Designing a minibinder for an acidic, aromatic surface

The binding site on the DUF4375 domain-containing protein from Actinomycetes poses a mixed chemical problem. Its helices and loops present acidic side chains among aromatic rings and small polar groups. A binder has to cover the rings without stripping water from charges and hydrogen-bonding groups that it cannot then satisfy.

Target sequence: MTIDVWAFYEQYTESDRSSLSERERQVLAVCDFRQEVNSGGFDSYFRYFGGDTAMTAMRGLPRLLGSPWAELLGEAVALLGTPYPRDPDDRAEKLDSDDLDAMLGDLDARFYKLEASANADARLAEALNN

Starting minibinder, 64 residues: QTAGVSEEKLEKVKQRVVKNYGLPDYDSAEFNPIPSKKPLKSVLATLTIKKGEQTYEFRLKLHN

All structures here are generated by a model, and the effects on binding are predicted from them rather than measured. Each trial makes substitutions in the parent, meaning the best design so far, and is compared with it.

Trial 1. Arg16Lys and Asn20Arg, both in the binder's first helix, come out behind in the prediction. In the parent, Arg16 forms a salt bridge with target Asp108 and lies against Gly40, while both binder residues hydrogen-bond to target Tyr112. The variant has no reliable pose to inspect. Lysine keeps the charge but may not reproduce arginine's spread of hydrogen bonds, though the extra bulk at position 20 could equally be responsible.

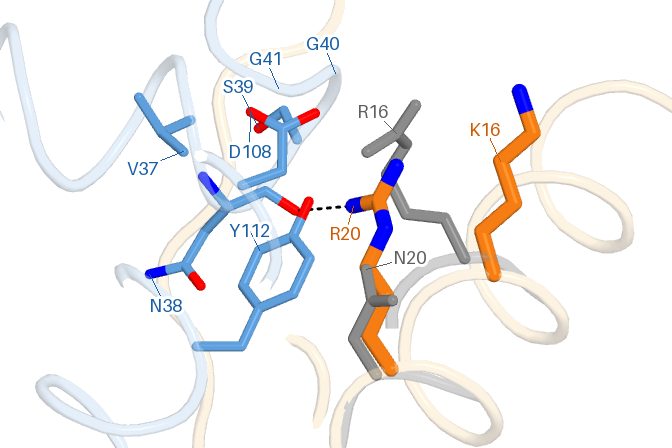
Arg16Lys and Asn20Arg near target Gly40, Asp108 and Tyr112, with old side chains in gray, new ones in orange and target residues in blue. In every panel, a dashed line is a polar contact in that particular model; the discussion ignores those that don't recur across predictions.

Trial 2. With Leu60Asn in the third strand and His63Arg in the loop beyond it, the design is about as likely to bind as the parent, by the model. Asn60 trades leucine's packing against target Asn38 and Ser39 for a hydrogen bond to Ser39. Arg63 turns a hydrogen bond with target Glu36 into a salt bridge and stays against Tyr48. Meanwhile, binder Leu40 and Lys41 lose contacts, so gains and losses may cancel. The parent stays.

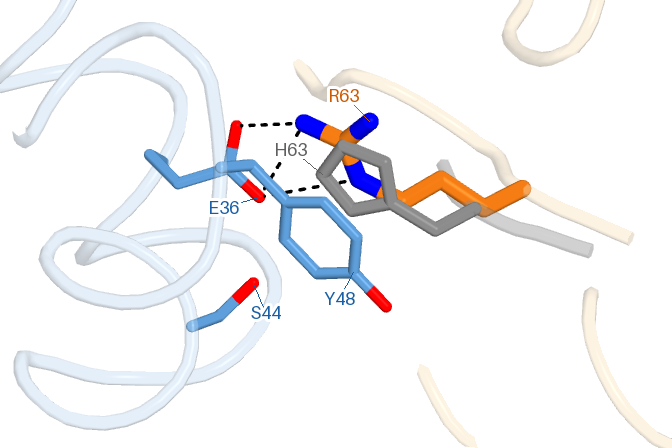
His63Arg beside target Glu36, Ser44 and Tyr48.

Trial 3. Ile34Asp and Leu44Ile, in the first and second strands, are expected to give a weaker binder. Both original side chains rest against target Glu10. Asp34 makes no lasting contact, and Ile44 retains only target Tyr9 and Thr13. Placing a carboxylate near a glutamate is plausibly unfavorable, but its effect cannot be separated from the change of shape at position 44.

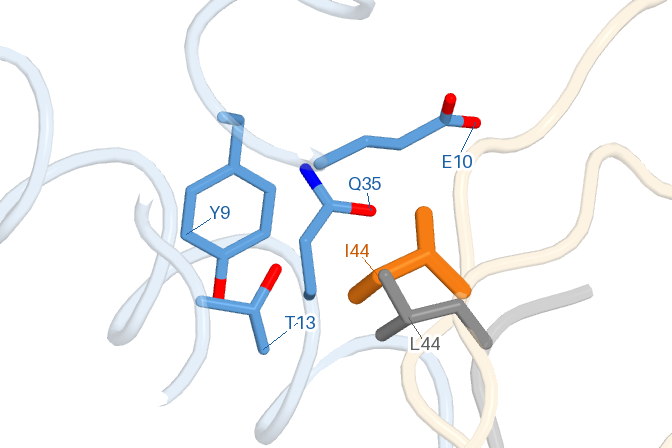
Leu44Ile with target Tyr9, Glu10, Thr13 and Gln35.

Trial 4. Asn20Ser, alone in the first helix, comes out ahead in the prediction. Serine still touches target Tyr112 but gives up asparagine's hydrogen bond to it, so the contacts do not readily explain the gain. Perhaps a smaller side chain sits more comfortably against the ring. Ser20 is carried forward.

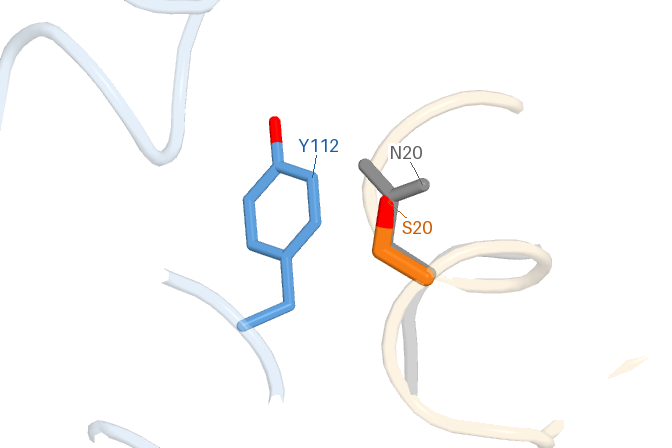
Asn20Ser next to target Tyr112.

Trial 5. Leu60His makes the design less likely to bind, by the model. Histidine preserves the strand's packing against target Asn38 and Ser39 and adds a hydrogen bond to Ser39. Elsewhere, binder Leu40 and Lys61 reach target Thr13, while binder Lys41 stops packing against target Glu14. One interpretation is that the new bond does not repay the cost of fitting a rigid, polar ring into leucine's place.

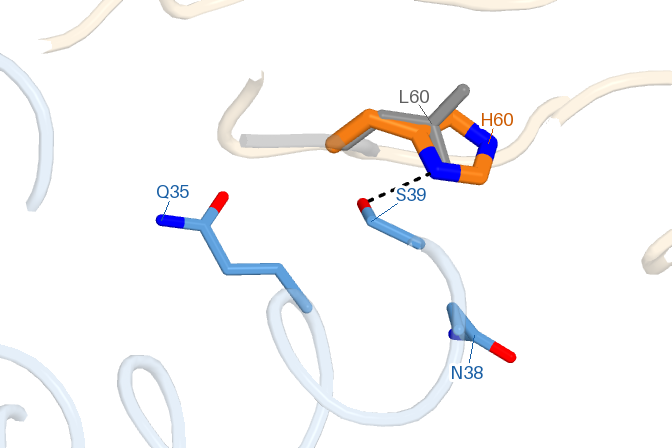
Leu60His with target Gln35, Asn38 and Ser39.

Trial 6. Ser42Ile together with Leu60Asn falls far behind in the prediction. In the binder's loop, Ser42 hydrogen-bonds to target Glu14 through both backbone and side chain, whereas isoleucine only leans on target Phe49. Asn60 again bonds to target Ser39, and binder Arg59 loses its salt bridge to target Glu10. Since Leu60Asn is tolerated in trial 2, suspicion falls on Ser42Ile, although that comparison involves a different parent and partner substitution.

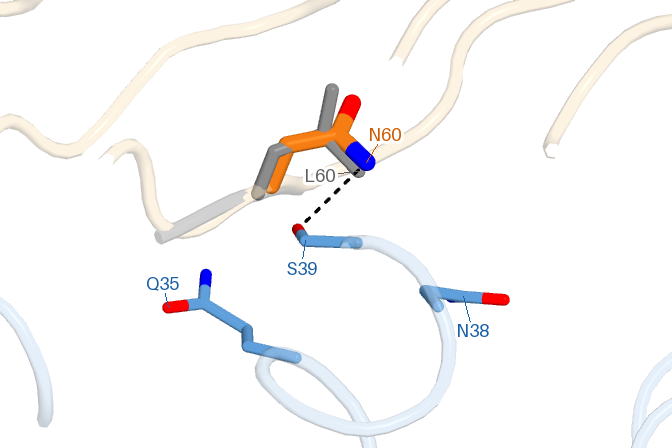
Leu60Asn with target Gln35, Asn38 and Ser39.

Trial 7. The third-strand pair Arg59Glu and Lys61Arg is expected to yield a much weaker binder. The parent's Arg59 lies against target Trp6 and pairs with Glu10. Its Lys61 pairs with target Asp32, hydrogen-bonds to Tyr9 and runs alongside Gln35 and Glu36. The model cannot place the variant with confidence. Charge reversal beside an acidic surface is a likely cause, and the larger tip of Arg61 may contribute.

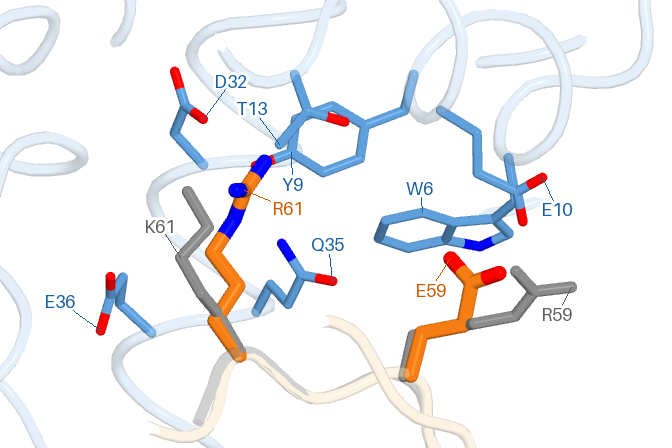
Arg59Glu and Lys61Arg, laid onto the parent's pose, near target Trp6, Tyr9, Glu10 and Asp32.

Trial 8. Two loop substitutions, Leu40Glu and His63Phe, leave the design far less likely to bind, by the model. No dependable pose emerges, but the parent suggests possible reasons. Leu40 touches target Glu14, so a glutamate there would bring like charges together. His63 rests on target Tyr48 and hydrogen-bonds to Glu36, and phenylalanine offers a ring that cannot make that bond.

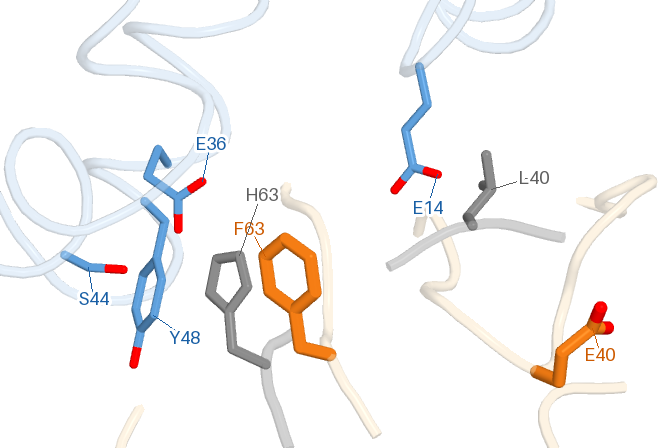
Leu40Glu and His63Phe with target Glu14, Glu36, Ser44 and Tyr48.

Trial 9. Ser20Asn and Lys61Pro come out behind in the prediction. Asn20 recovers its hydrogen bond to target Tyr112, but this undoes the favorable substitution of trial 4. Pro61 keeps a backbone bond to target Ser39 and packing with Gln35 and Glu36, while losing lysine's links to Tyr9 and Asp32. Proline also tends to suit strands poorly, though its share of the setback is unknown.

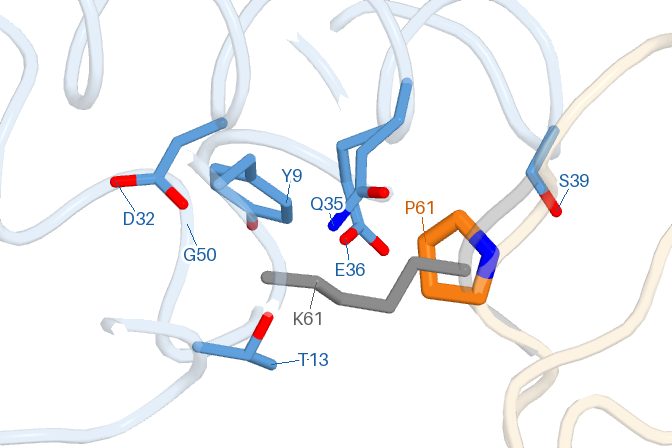
Lys61Pro among target Tyr9, Asp32, Gln35, Glu36 and Ser39.

Trial 10. A much weaker binder is expected from Tyr21Trp with Leu44Glu. In the parent's first helix, Tyr21 hydrogen-bonds to target Asn38 and nestles against Tyr112, Glu115 and Ala116. Tryptophan is larger and lacks the hydroxyl. Glu44, meanwhile, puts a negative charge where leucine covers target Tyr9, Glu10 and Thr13. Either could disrupt the interface, and the variant's placement is too uncertain to say which.

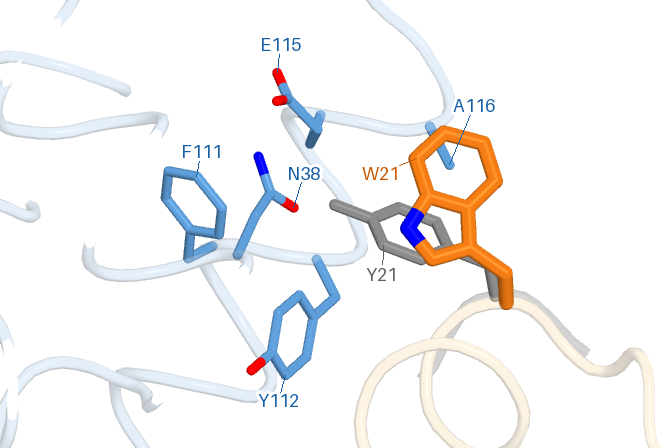
Tyr21Trp near target Asn38, Tyr112, Glu115 and Ala116.

Trial 11. Arg16Gln and Lys41Phe put the design far behind in the prediction. Gln16 still touches target Gly40 and bonds to Tyr112, but loses the salt bridge to Asp108 and the hydrogen bond to Gly40's backbone. In the binder's loop, Phe41 keeps lysine's contacts with target Glu14 and Phe49. Binder Arg59 also loses its bridge to target Glu10. The contacts point toward position 16, although both substitutions remove positive charge facing an acidic target.

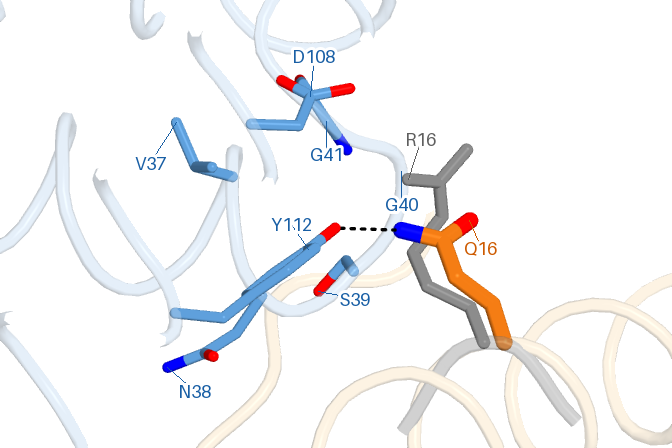
Arg16Gln with target Gly40, Asp108 and Tyr112.

Trial 12. Ile34Val with Lys61Thr is expected to make a stronger binder. Val34 maintains the packing against target Glu10. Thr61 gives up lysine's links to target Tyr9 and Asp32, keeps the backbone bond to Ser39, and hydrogen-bonds to Gln35 through both side chain and backbone. Binder Arg59 gains a backbone bond to target Asn38, while binder Leu40 and Lys41 lose contacts with target Glu14. Valine and threonine both favor strands, which may help the sheet settle against the target. Neither can be credited alone, and both are carried forward.

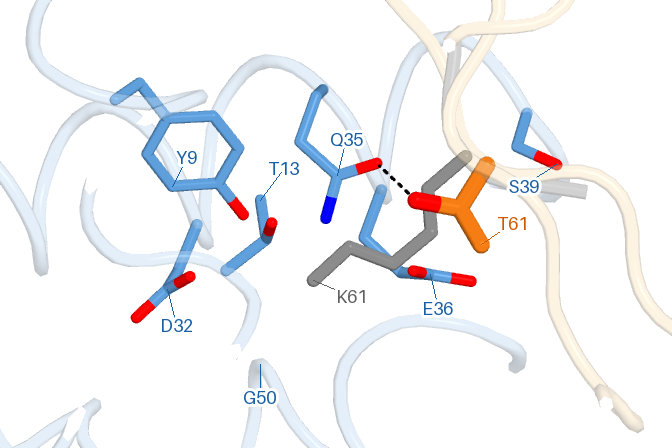
Lys61Thr among target Tyr9, Asp32, Gln35 and Ser39.

Trial 13. By the model, Tyr21His plus Arg59Val is far less likely to bind. The variant finds no convincing position on the target. Histidine is probably too short to reproduce tyrosine's bond to target Asn38 along with its packing. Valine could in principle keep Arg59's backbone bond to that same asparagine, but it lacks the long side chain that lies against target Trp6.

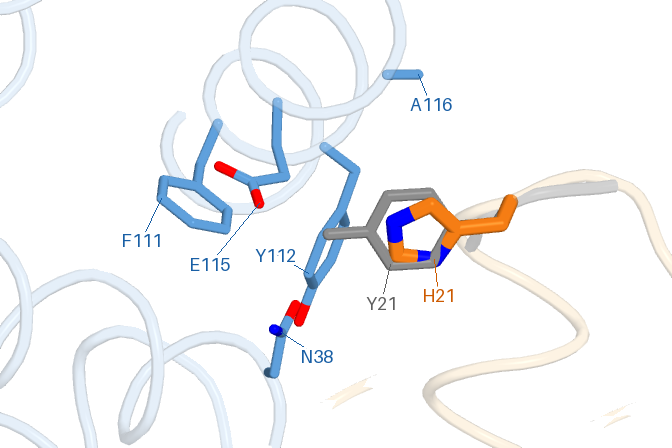
Tyr21His, laid onto the parent's pose, near target Asn38, Tyr112, Glu115 and Ala116.

Trial 14. Gln15Asn in the first helix and Pro33Phe in the first strand come out ahead in the prediction. Neither position holds a steady contact with the target, before or after. Elsewhere, binder Val13 gains packing with target Ser39, binder Val34 reaches target Trp6, and binder Lys38 bonds to the backbone of target Gln11. Some backbone bonding by the binder's third strand is lost. The benefit may be indirect, perhaps through a small adjustment of the fold. Both substitutions join the parent.

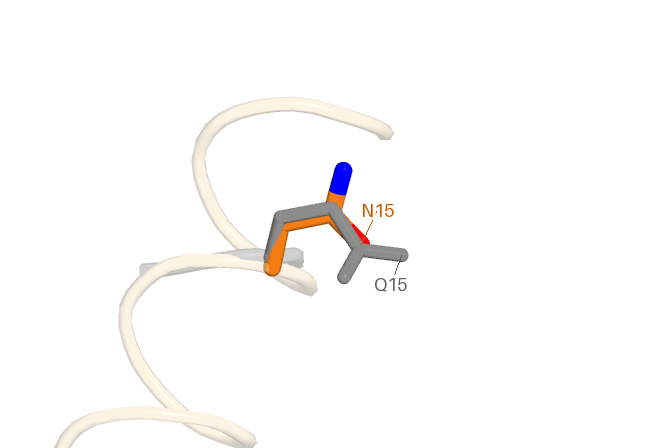
Gln15Asn, with no target residue close enough to be drawn.

Trial 15. Thr61Arg and His63Asn are expected to produce a much weaker binder. Arg61 looks well connected, with salt bridges to target Glu14, Asp32 and Glu36 and a hydrogen bond to Tyr9, though threonine's side-chain bond to Gln35 is gone. Asn63 keeps the bond to target Glu36 and the contact with Tyr48, but loses histidine's packing against Glu36 and Phe49. The contacts gained in trial 14 also vanish. Accommodating arginine may disturb the wider fit, or the histidine ring may be missed.

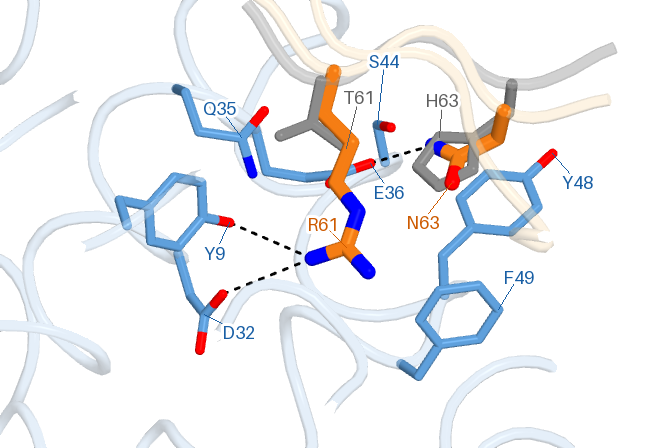
Thr61Arg and His63Asn with target Tyr9, Asp32, Glu36, Tyr48 and Phe49.

Trial 16. Val17Glu and Arg59Thr land far behind in the prediction. In the parent's first helix, Val17 only grazes target Asn38, while binder Arg59 lies along target Trp6 and Gln35. Without a trustworthy pose, the explanation is tentative: threonine may be too short for that packing, and glutamate adds negative charge at a formerly nonpolar spot.

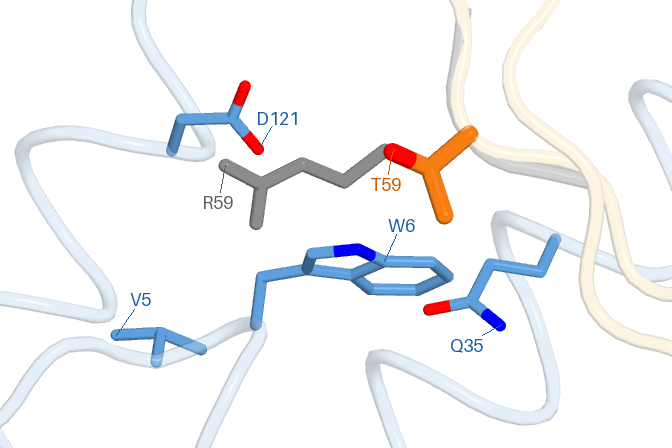
Arg59Thr, laid onto the parent's pose, near target Val5, Trp6, Gln35 and Asp121.

Trial 17. Tyr21Asn with His63Gln makes binding far less likely, by the model. Each replaces a ring with an amide. The parent's Tyr21 covers target Tyr112, Glu115 and Ala116, and its His63 sits against target Glu36, Tyr48 and Phe49. Amides can still form hydrogen bonds but probably cannot supply the same packing, although the model offers no firm pose to check this.

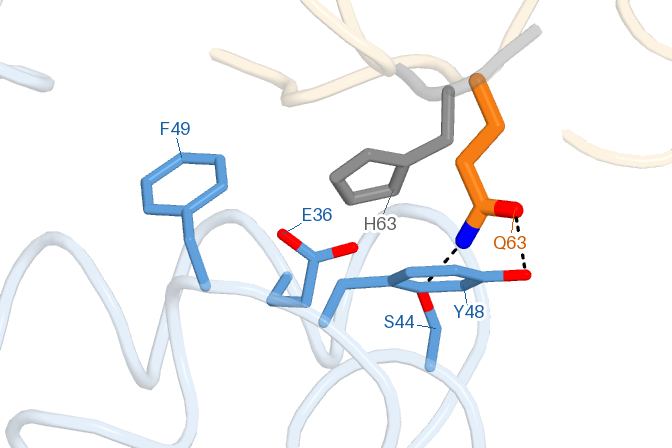
His63Gln beside target Glu36, Ser44, Tyr48 and Phe49.

The best design overall is the one from trial 14, carrying Gln15Asn, Asn20Ser, Pro33Phe, Ile34Val and Lys61Thr. It is expected to be a much stronger binder than the starting design, and its interface is modelled with confidence.

Final sequence: QTAGVSEEKLEKVKNRVVKSYGLPDYDSAEFNFVPSKKPLKSVLATLTIKKGEQTYEFRLTLHN

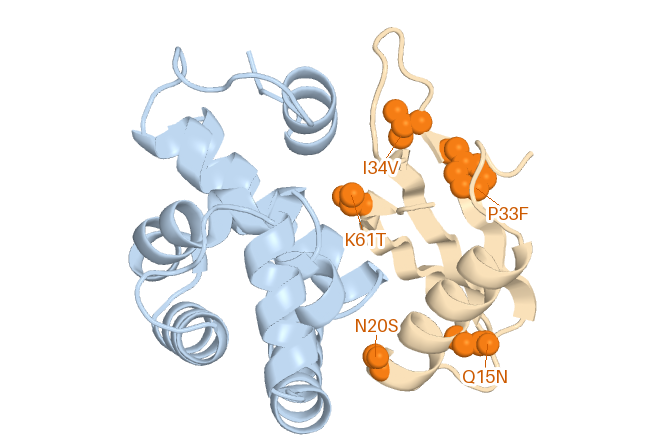
The whole final complex, with the target in pale blue, the binder in pale orange and side chains that differ from the start as orange spheres.

On the binder's helix, the predictions favor arginine at 16 to reach target Asp108, Gly40 and Tyr112, a small serine at 20, and tyrosine at 21 to combine ring packing with a bond to target Asn38. On the strands, they favor aliphatic side chains at 34 and 44 over target Trp6 and Glu10, a long arginine at 59 against Trp6, leucine at 60 beside Asn38 and Ser39, and a compact threonine at 61 bonding to Gln35. In the loops, the preferred design keeps Leu40 and Ser42 at target Glu14, and its own His63 at target Glu36 and Tyr48.

The predictions disfavor designs that add acidic residues at this interface, remove the arginines at 16 or 59, or replace Tyr21, although that evidence comes from paired substitutions. Nor do they reliably reward extra hydrogen bonds or salt bridges. Even on this acidic surface, a side chain's fit appears to matter as much as its charge.